# A minibinder for a Cro/C1-type helix-turn-helix protein

The binder covered a largely helical surface of a Cro/C1-type helix-turn-helix domain protein from unclassified Caudoviricetes. This surface combined a hydrophobic patch with flanking glutamates and the exposed backbone of neighbouring loops.

Target sequence: MKSNKMNIPVSINVCCAKHGKSKKEFAEFLGIKSQTLSNWLGGRTKPNIFQLEMMAAFFEMTIDEFIKIGA

Starting binder, 84 residues: SRREEVRRLLALLRRIFEDLARRVREAIRGKDRERARRMLDLLRRLARLAIAQLRARGADEAAEEYERAYSQVTRLVERFLASQ

Here is the predicted structure of the unmutated complex.
Amino acid sequence: MKSNKMNIPVSINVCCAKHGKSKKEFAEFLGIKSQTLSNWLGGRTKPNIFQLEMMAAFFEMTIDEFIKIGA
Amino acid sequence: SRREEVRRLLALLRRIFEDLARRVREAIRGKDRERARRMLDLLRRLARLAIAQLRARGADEAAEEYERAYSQVTRLVERFLASQ
């Protein structure tokens, strides 16, 4: 069956590249440490809903749009 | 501690607010209606989440101050969209 499951690491990587943002800029906006971001990108931990909304805001999109990018 | 957690949250929310407010001014200066419309929706959503985060931690006065700050920026966008 088709998977519509989100892939947050992909969403982060694609959006940072498309918007010309470094991972450092992204982490600073979210107020997170580099280790936290590394854990998200490696799939070891997951951001909470508030953090997902802040990610989407950084890229000026809705949370649904942000999630769909990595889907 | 809860007091330190609230302090960190407020600092984060202030940085985010200032960055988004700058982007709003950029969109208005550039007459970019689509970007301004997206920013309005985004600001409203973030304000509700931020206020909820502050209230959940007992920071009701800070939540009210934050709501007022966001309202000033969203009203600026609303006036821009209505004037164009």

All structures and outcomes described here were computed, and none was confirmed by experiment.

Binder helix 1 laid L12, I16 and D19 across target F29, L30 and M54, while helix 2 set L42, L46 and L49 along target F50, E53 and A57. Binder arginines surrounded target E60. Below, target residues are always identified as such, and all others belong to the binder. Each trial began from the working design, the best so far, and only mutations that improved it were carried forward.

## Around the target's E60 loop

Trial 1 changed R to H at position 35, in helix 2, where arginine formed a salt bridge with target E60. Against the starting design, the variant lost on predicted affinity. Histidine made a hydrogen bond to the same glutamate, but, being mostly neutral, it was probably a poor substitute for a full positive charge.

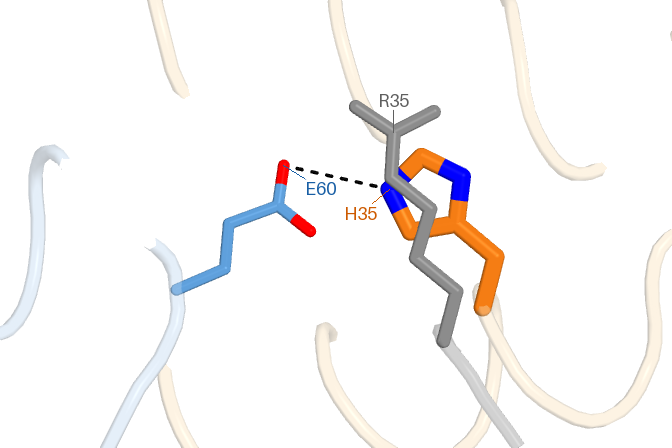
R to H at position 35 beside target E60, with the old side chain gray, the new one orange and target residues blue. Dashes in these pictures mark polar contacts in a single prediction; some don't hold up in repeat predictions, and the text doesn't count them.

Trial 2 changed L to N at position 42, a helix 2 site resting against target A57 and E60. The mutation was predicted to favor complex formation and entered the working design. Asparagine still touched target A57 and added a hydrogen bond to the backbone of target M61. Elsewhere, L20 reached target A57 and L46 reached target F50, although R45 lost its salt bridge to target E53. An amide plausibly suited this edge of the patch because it could pair with loop backbone, as leucine could not.

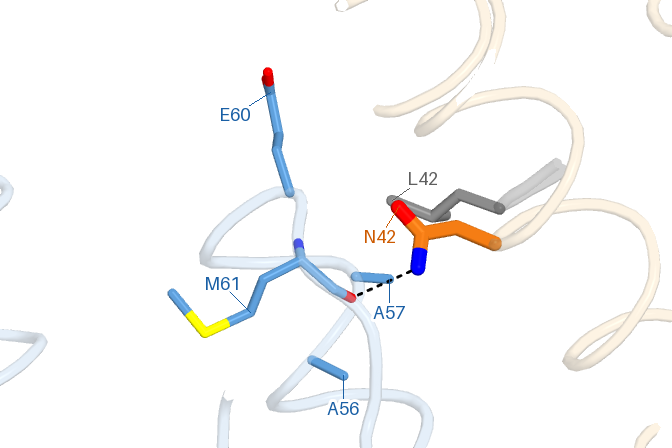
L to N at position 42, with target A56, A57, E60 and M61.

Trial 3 changed R to Y at position 23, in helix 1. The arginine lay against target F58, hydrogen-bonded to its backbone and formed a salt bridge with target E60. The modelled grip on the target loosened sharply. The binder adopted a different pose, with tyrosine against target I49 and F50, suggesting that arginine had helped fix its orientation.

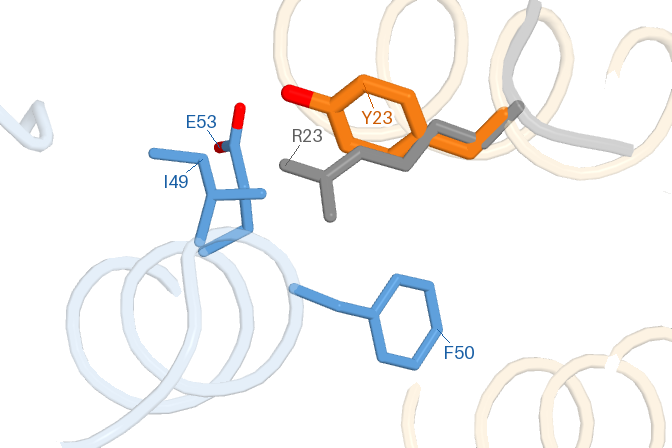
R to Y at position 23 near target I49, F50 and E53, with the old binder laid onto the new pose.

Trial 4 changed R to E at position 35, reversing the charge paired with target E60. The variant lost heavily to the working design on predicted affinity, and no reliable bound arrangement emerged. Repulsion between carboxylates was a likely cause, consistent with the milder cost of histidine there.

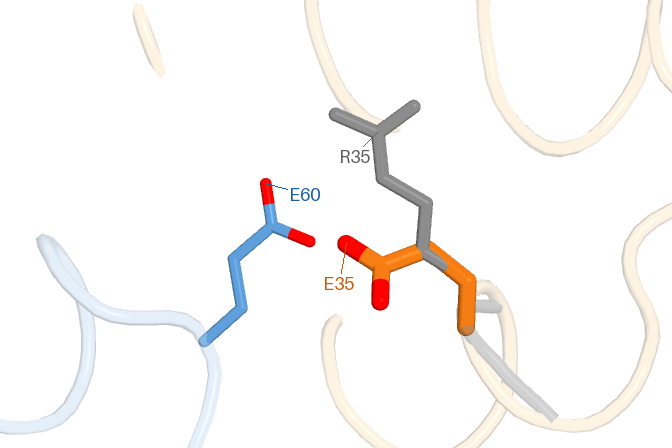
R to E at position 35 near target E60, with the variant laid onto the earlier pose.

## The hydrophobic patch and its rim

Trial 5 combined L to M at position 13 with L to N at position 46. Both leucines touched target F50, and L46 also met target E53 and M54. The pair was predicted to disfavor complex formation. Both replacements only grazed the target, and N42 lost its backbone hydrogen bond, although the R45 salt bridge returned. Asparagine may have been too polar for the patch, but its effect could not be separated from that of methionine.

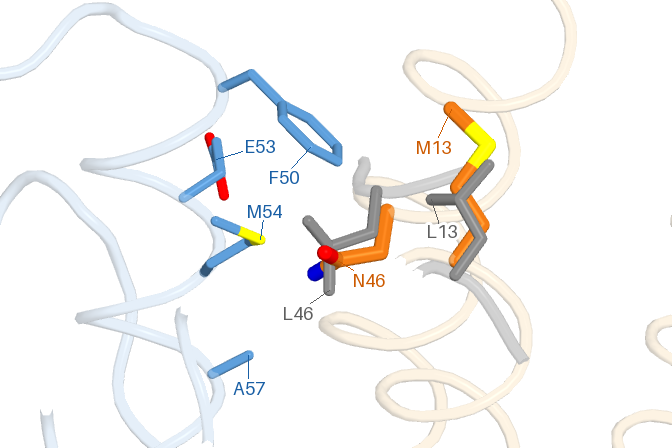
L to N at position 46 and L to M at position 13, with target F50, E53, M54 and A57.

Trial 6 paired L to Q at position 12, which contacted target L30 and M54, with R to G at position 23, which engaged target F58 and E60. The computed grip loosened greatly, and the binder could not be placed with confidence. Losing the arginine side chain was a plausible cause, given trial 3, though glutamine may have contributed.

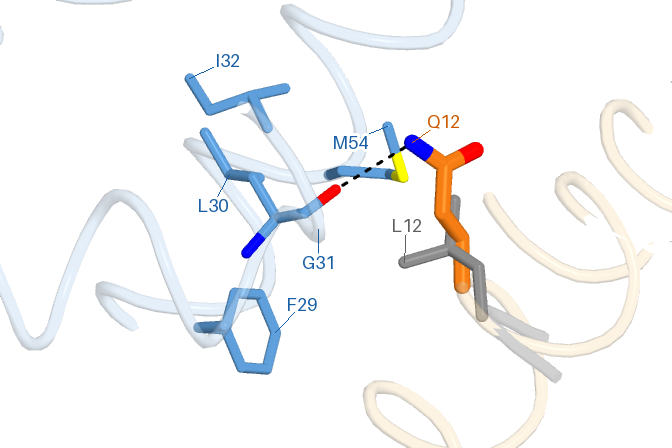
L to Q at position 12, with target F29, L30, G31, I32 and M54.

Trial 7 changed L to F at position 20, which touched target A57, and R to K at position 38, which hydrogen-bonded to the backbone of target E60. The variant lost to the working design on predicted affinity. Phenylalanine added contact with target F29, while lysine exchanged the backbone bond for a salt bridge with target E65, and M39 lost contact with target E60. The new interactions apparently did not repay those lost at the loop, although neither mutation was tested alone.

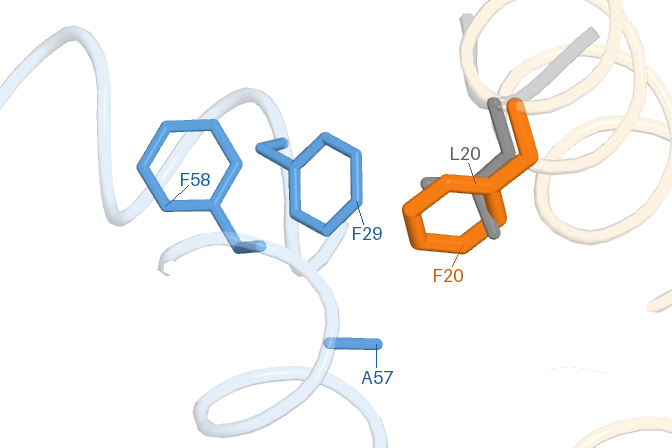
L to F at position 20, with target F29, A57 and F58.

Trial 8 combined L to G at position 12, over target L30 and M54, with Q to H at position 53, which only brushed target F50. Together they were predicted to disfavor complex formation. Histidine settled against target F50, but glycine made no lasting contact. Lost packing and glycine's low helix propensity may have outweighed any gain from histidine.

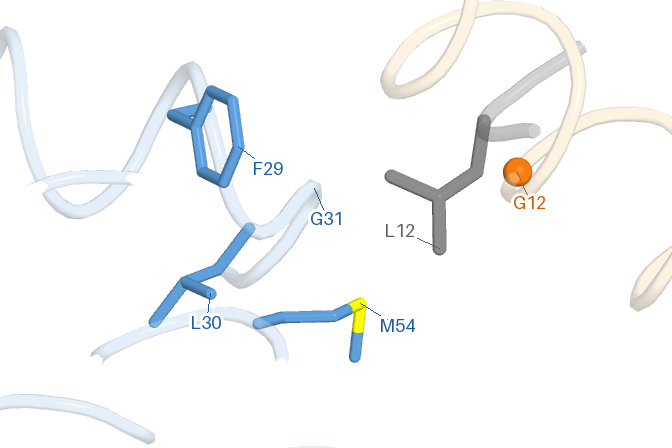
L to G at position 12, with target F29, L30, G31 and M54.

Trial 9 changed L to H at position 12, again replacing the leucine over target L30 and M54. The modelled grip neither tightened nor loosened appreciably, so leucine stayed. Histidine preserved that packing and hydrogen-bonded to the backbone of target F29, L30 and G31. These gains were perhaps offset as R15 lost its bond to the backbone of target E28 and R23 came near the like-charged target K21.

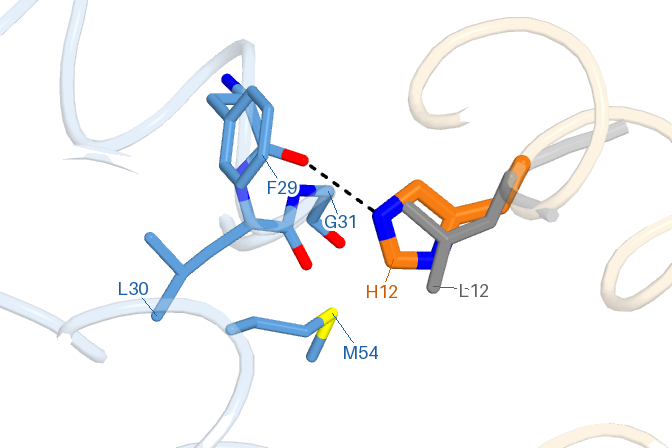
L to H at position 12, with target F29, L30, G31 and M54.

## Along binder helix 2

Trial 10 changed L to M at position 49, which lay against target F50 and E53. The variant roughly tied with the working design on predicted affinity. Methionine kept both contacts and also reached target I49, suggesting that either hydrophobic side chain covered this site adequately.

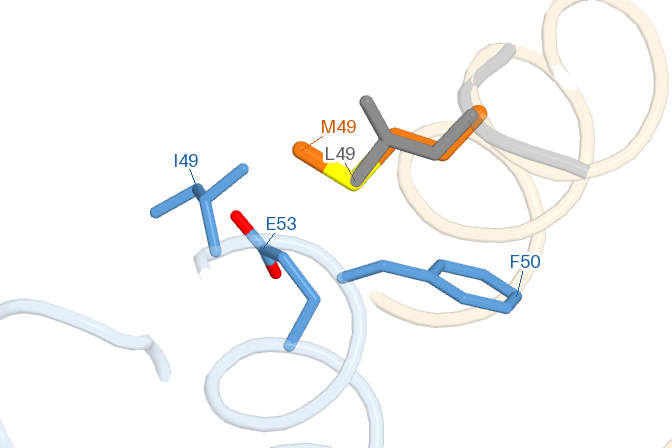
L to M at position 49, with target I49, F50 and E53.

Trial 11 changed R to H at position 38, which donated a hydrogen bond to the backbone of target E60. The mutation was computed to disfavor complex formation. Histidine scarcely reached that residue and, like lysine earlier, did not preserve the bond, which probably depended on arginine's length and guanidinium group.

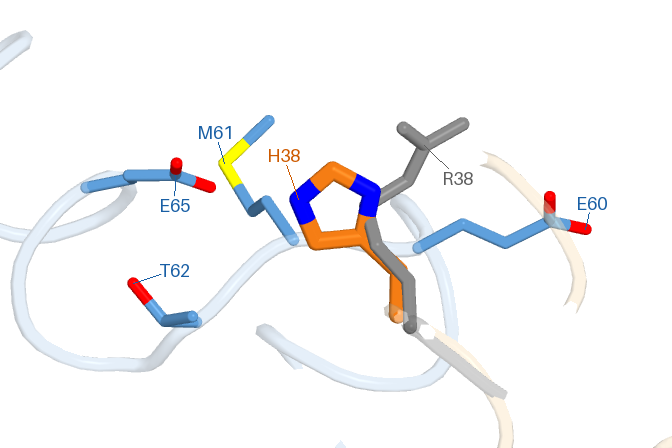
R to H at position 38, with target E60, M61, T62 and E65.

Trial 12 combined A to V at position 36, which had no stable target contact, with D to H at position 41, which skimmed target T62. The predicted grip tightened, and both mutations joined the working design. Histidine rested against target T62, R45 regained its salt bridge with target E53, and valine remained out of steady contact. Better packing and one fewer negative charge near an acidic surface could explain the gain, but an indirect effect of valine was not excluded.

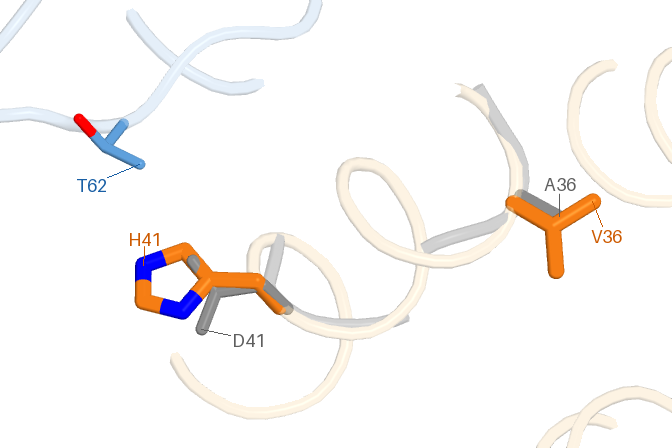
D to H at position 41 and A to V at position 36, with target T62.

## Across the three binder helices

Trial 13 changed R to Y at position 23 of the updated design, where arginine still engaged target F58 and E60. The variant lost by a wide margin on predicted affinity. The pose again shifted, placing tyrosine against target I49, so the helix 2 changes seemingly could not replace the arginine's anchoring.

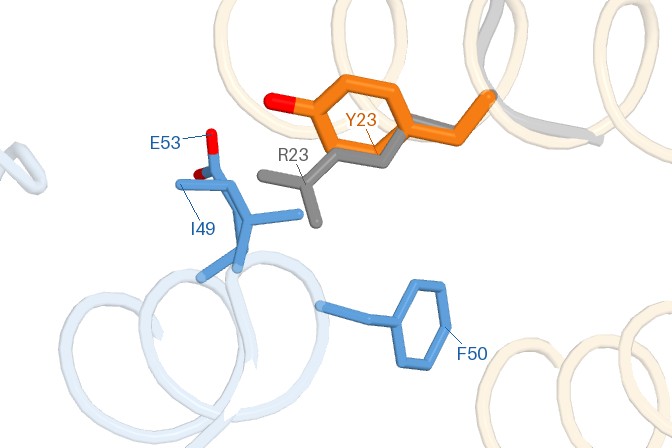
R to Y at position 23, with target I49, F50 and E53 and the old binder superimposed on the new pose.

Trial 14 changed E to R at position 67, a helix 3 site without persistent target contact. The mutation was predicted to leave complex formation essentially unaffected. Arginine made no steady contact either, and was presumably too distant for its charge to matter.

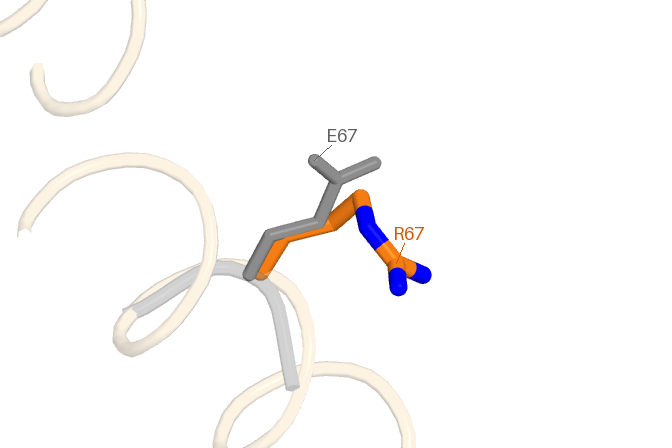
E to R at position 67, with no target residue near enough to be drawn.

Trial 15 changed L to H at position 12, where leucine now touched only target M54. The modelled grip was about as firm as before, and leucine was retained. Histidine contacted target L30, G31 and M54 and hydrogen-bonded to the backbone of target F29 and L30. Those bonds may only have repaid the cost of removing water from a polar ring.

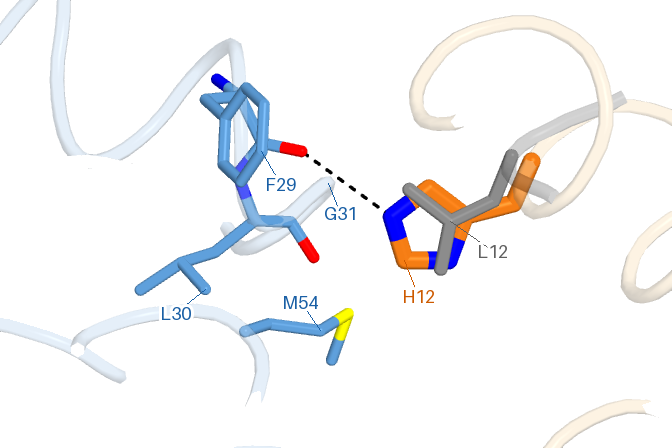
L to H at position 12 beside target F29, L30, G31 and M54.

Trial 16 changed R to K at position 15, in helix 1, where arginine hydrogen-bonded to the backbone of target E28 and F29. The variant approximately tied with the working design on predicted affinity. Lysine kept only the bond to target E28, implying that the other contributed little.

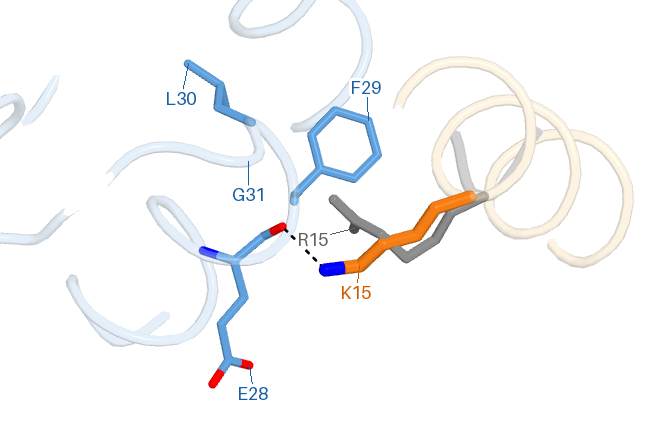
R to K at position 15, with target E28, F29, L30 and G31.

Trial 17 changed M to V at position 39, a helix 2 residue lying against target E60. The mutation was predicted to favor complex formation and was kept. Valine maintained that contact, while R23 gained a hydrogen bond to the backbone of target A57. The shorter side chain may have given the arginine room to settle.

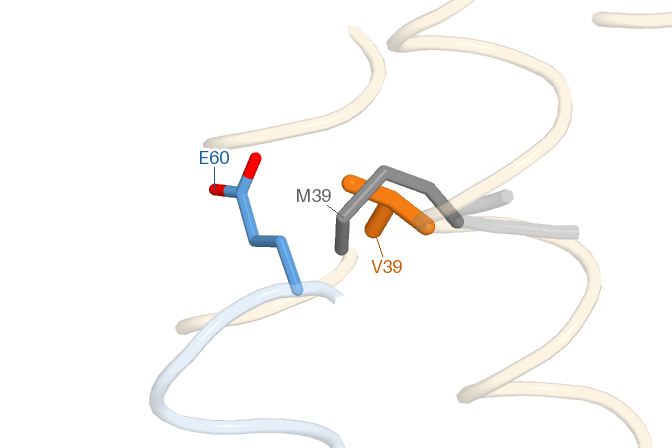
M to V at position 39, with target E60.

## The interface as a whole

The best design carried N42, V36, H41 and V39. Its interface was modelled with confidence, and it was predicted to bind far better than the starting design.

Final binder: SRREEVRRLLALLRRIFEDLARRVREAIRGKDRERVRRVLHNLRRLARLAIAQLRARGADEAAEEYERAYSQVTRLVERFLASQ

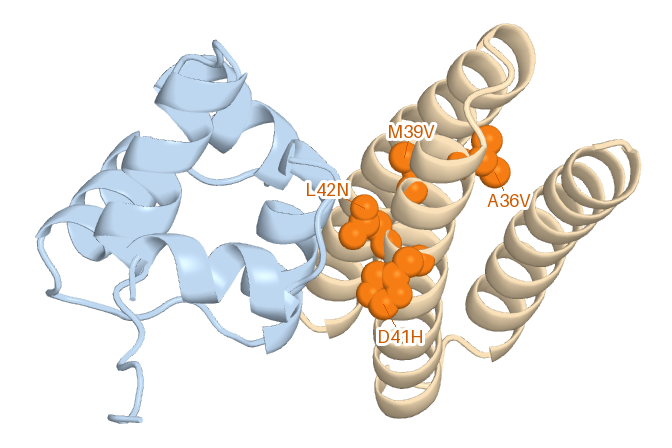
The final complex, with the target pale blue, the binder pale orange and side chains that differ from the start as orange spheres.

The predictions favored arginines at binder positions 23, 35 and 38, engaging the charge of target E60 and the nearby backbone. Beside them, they favored a compact valine at 39, an asparagine at 42 that reached the backbone of target M61, and histidine at 41, tested only together with valine at 36. Leucines at 12, 13, 20, 46 and 49, along with the untested I16, covered the hydrophobic patch, with histidine tolerated at 12 and methionine at 49. At the rim, either arginine or lysine served at 15.

The predictions weighed most heavily against losing R23 or placing an acid at position 35. They also disfavored shorter side chains at 38 and, on the evidence of paired mutations, substitutions that withdrew packing from the hydrophobic patch.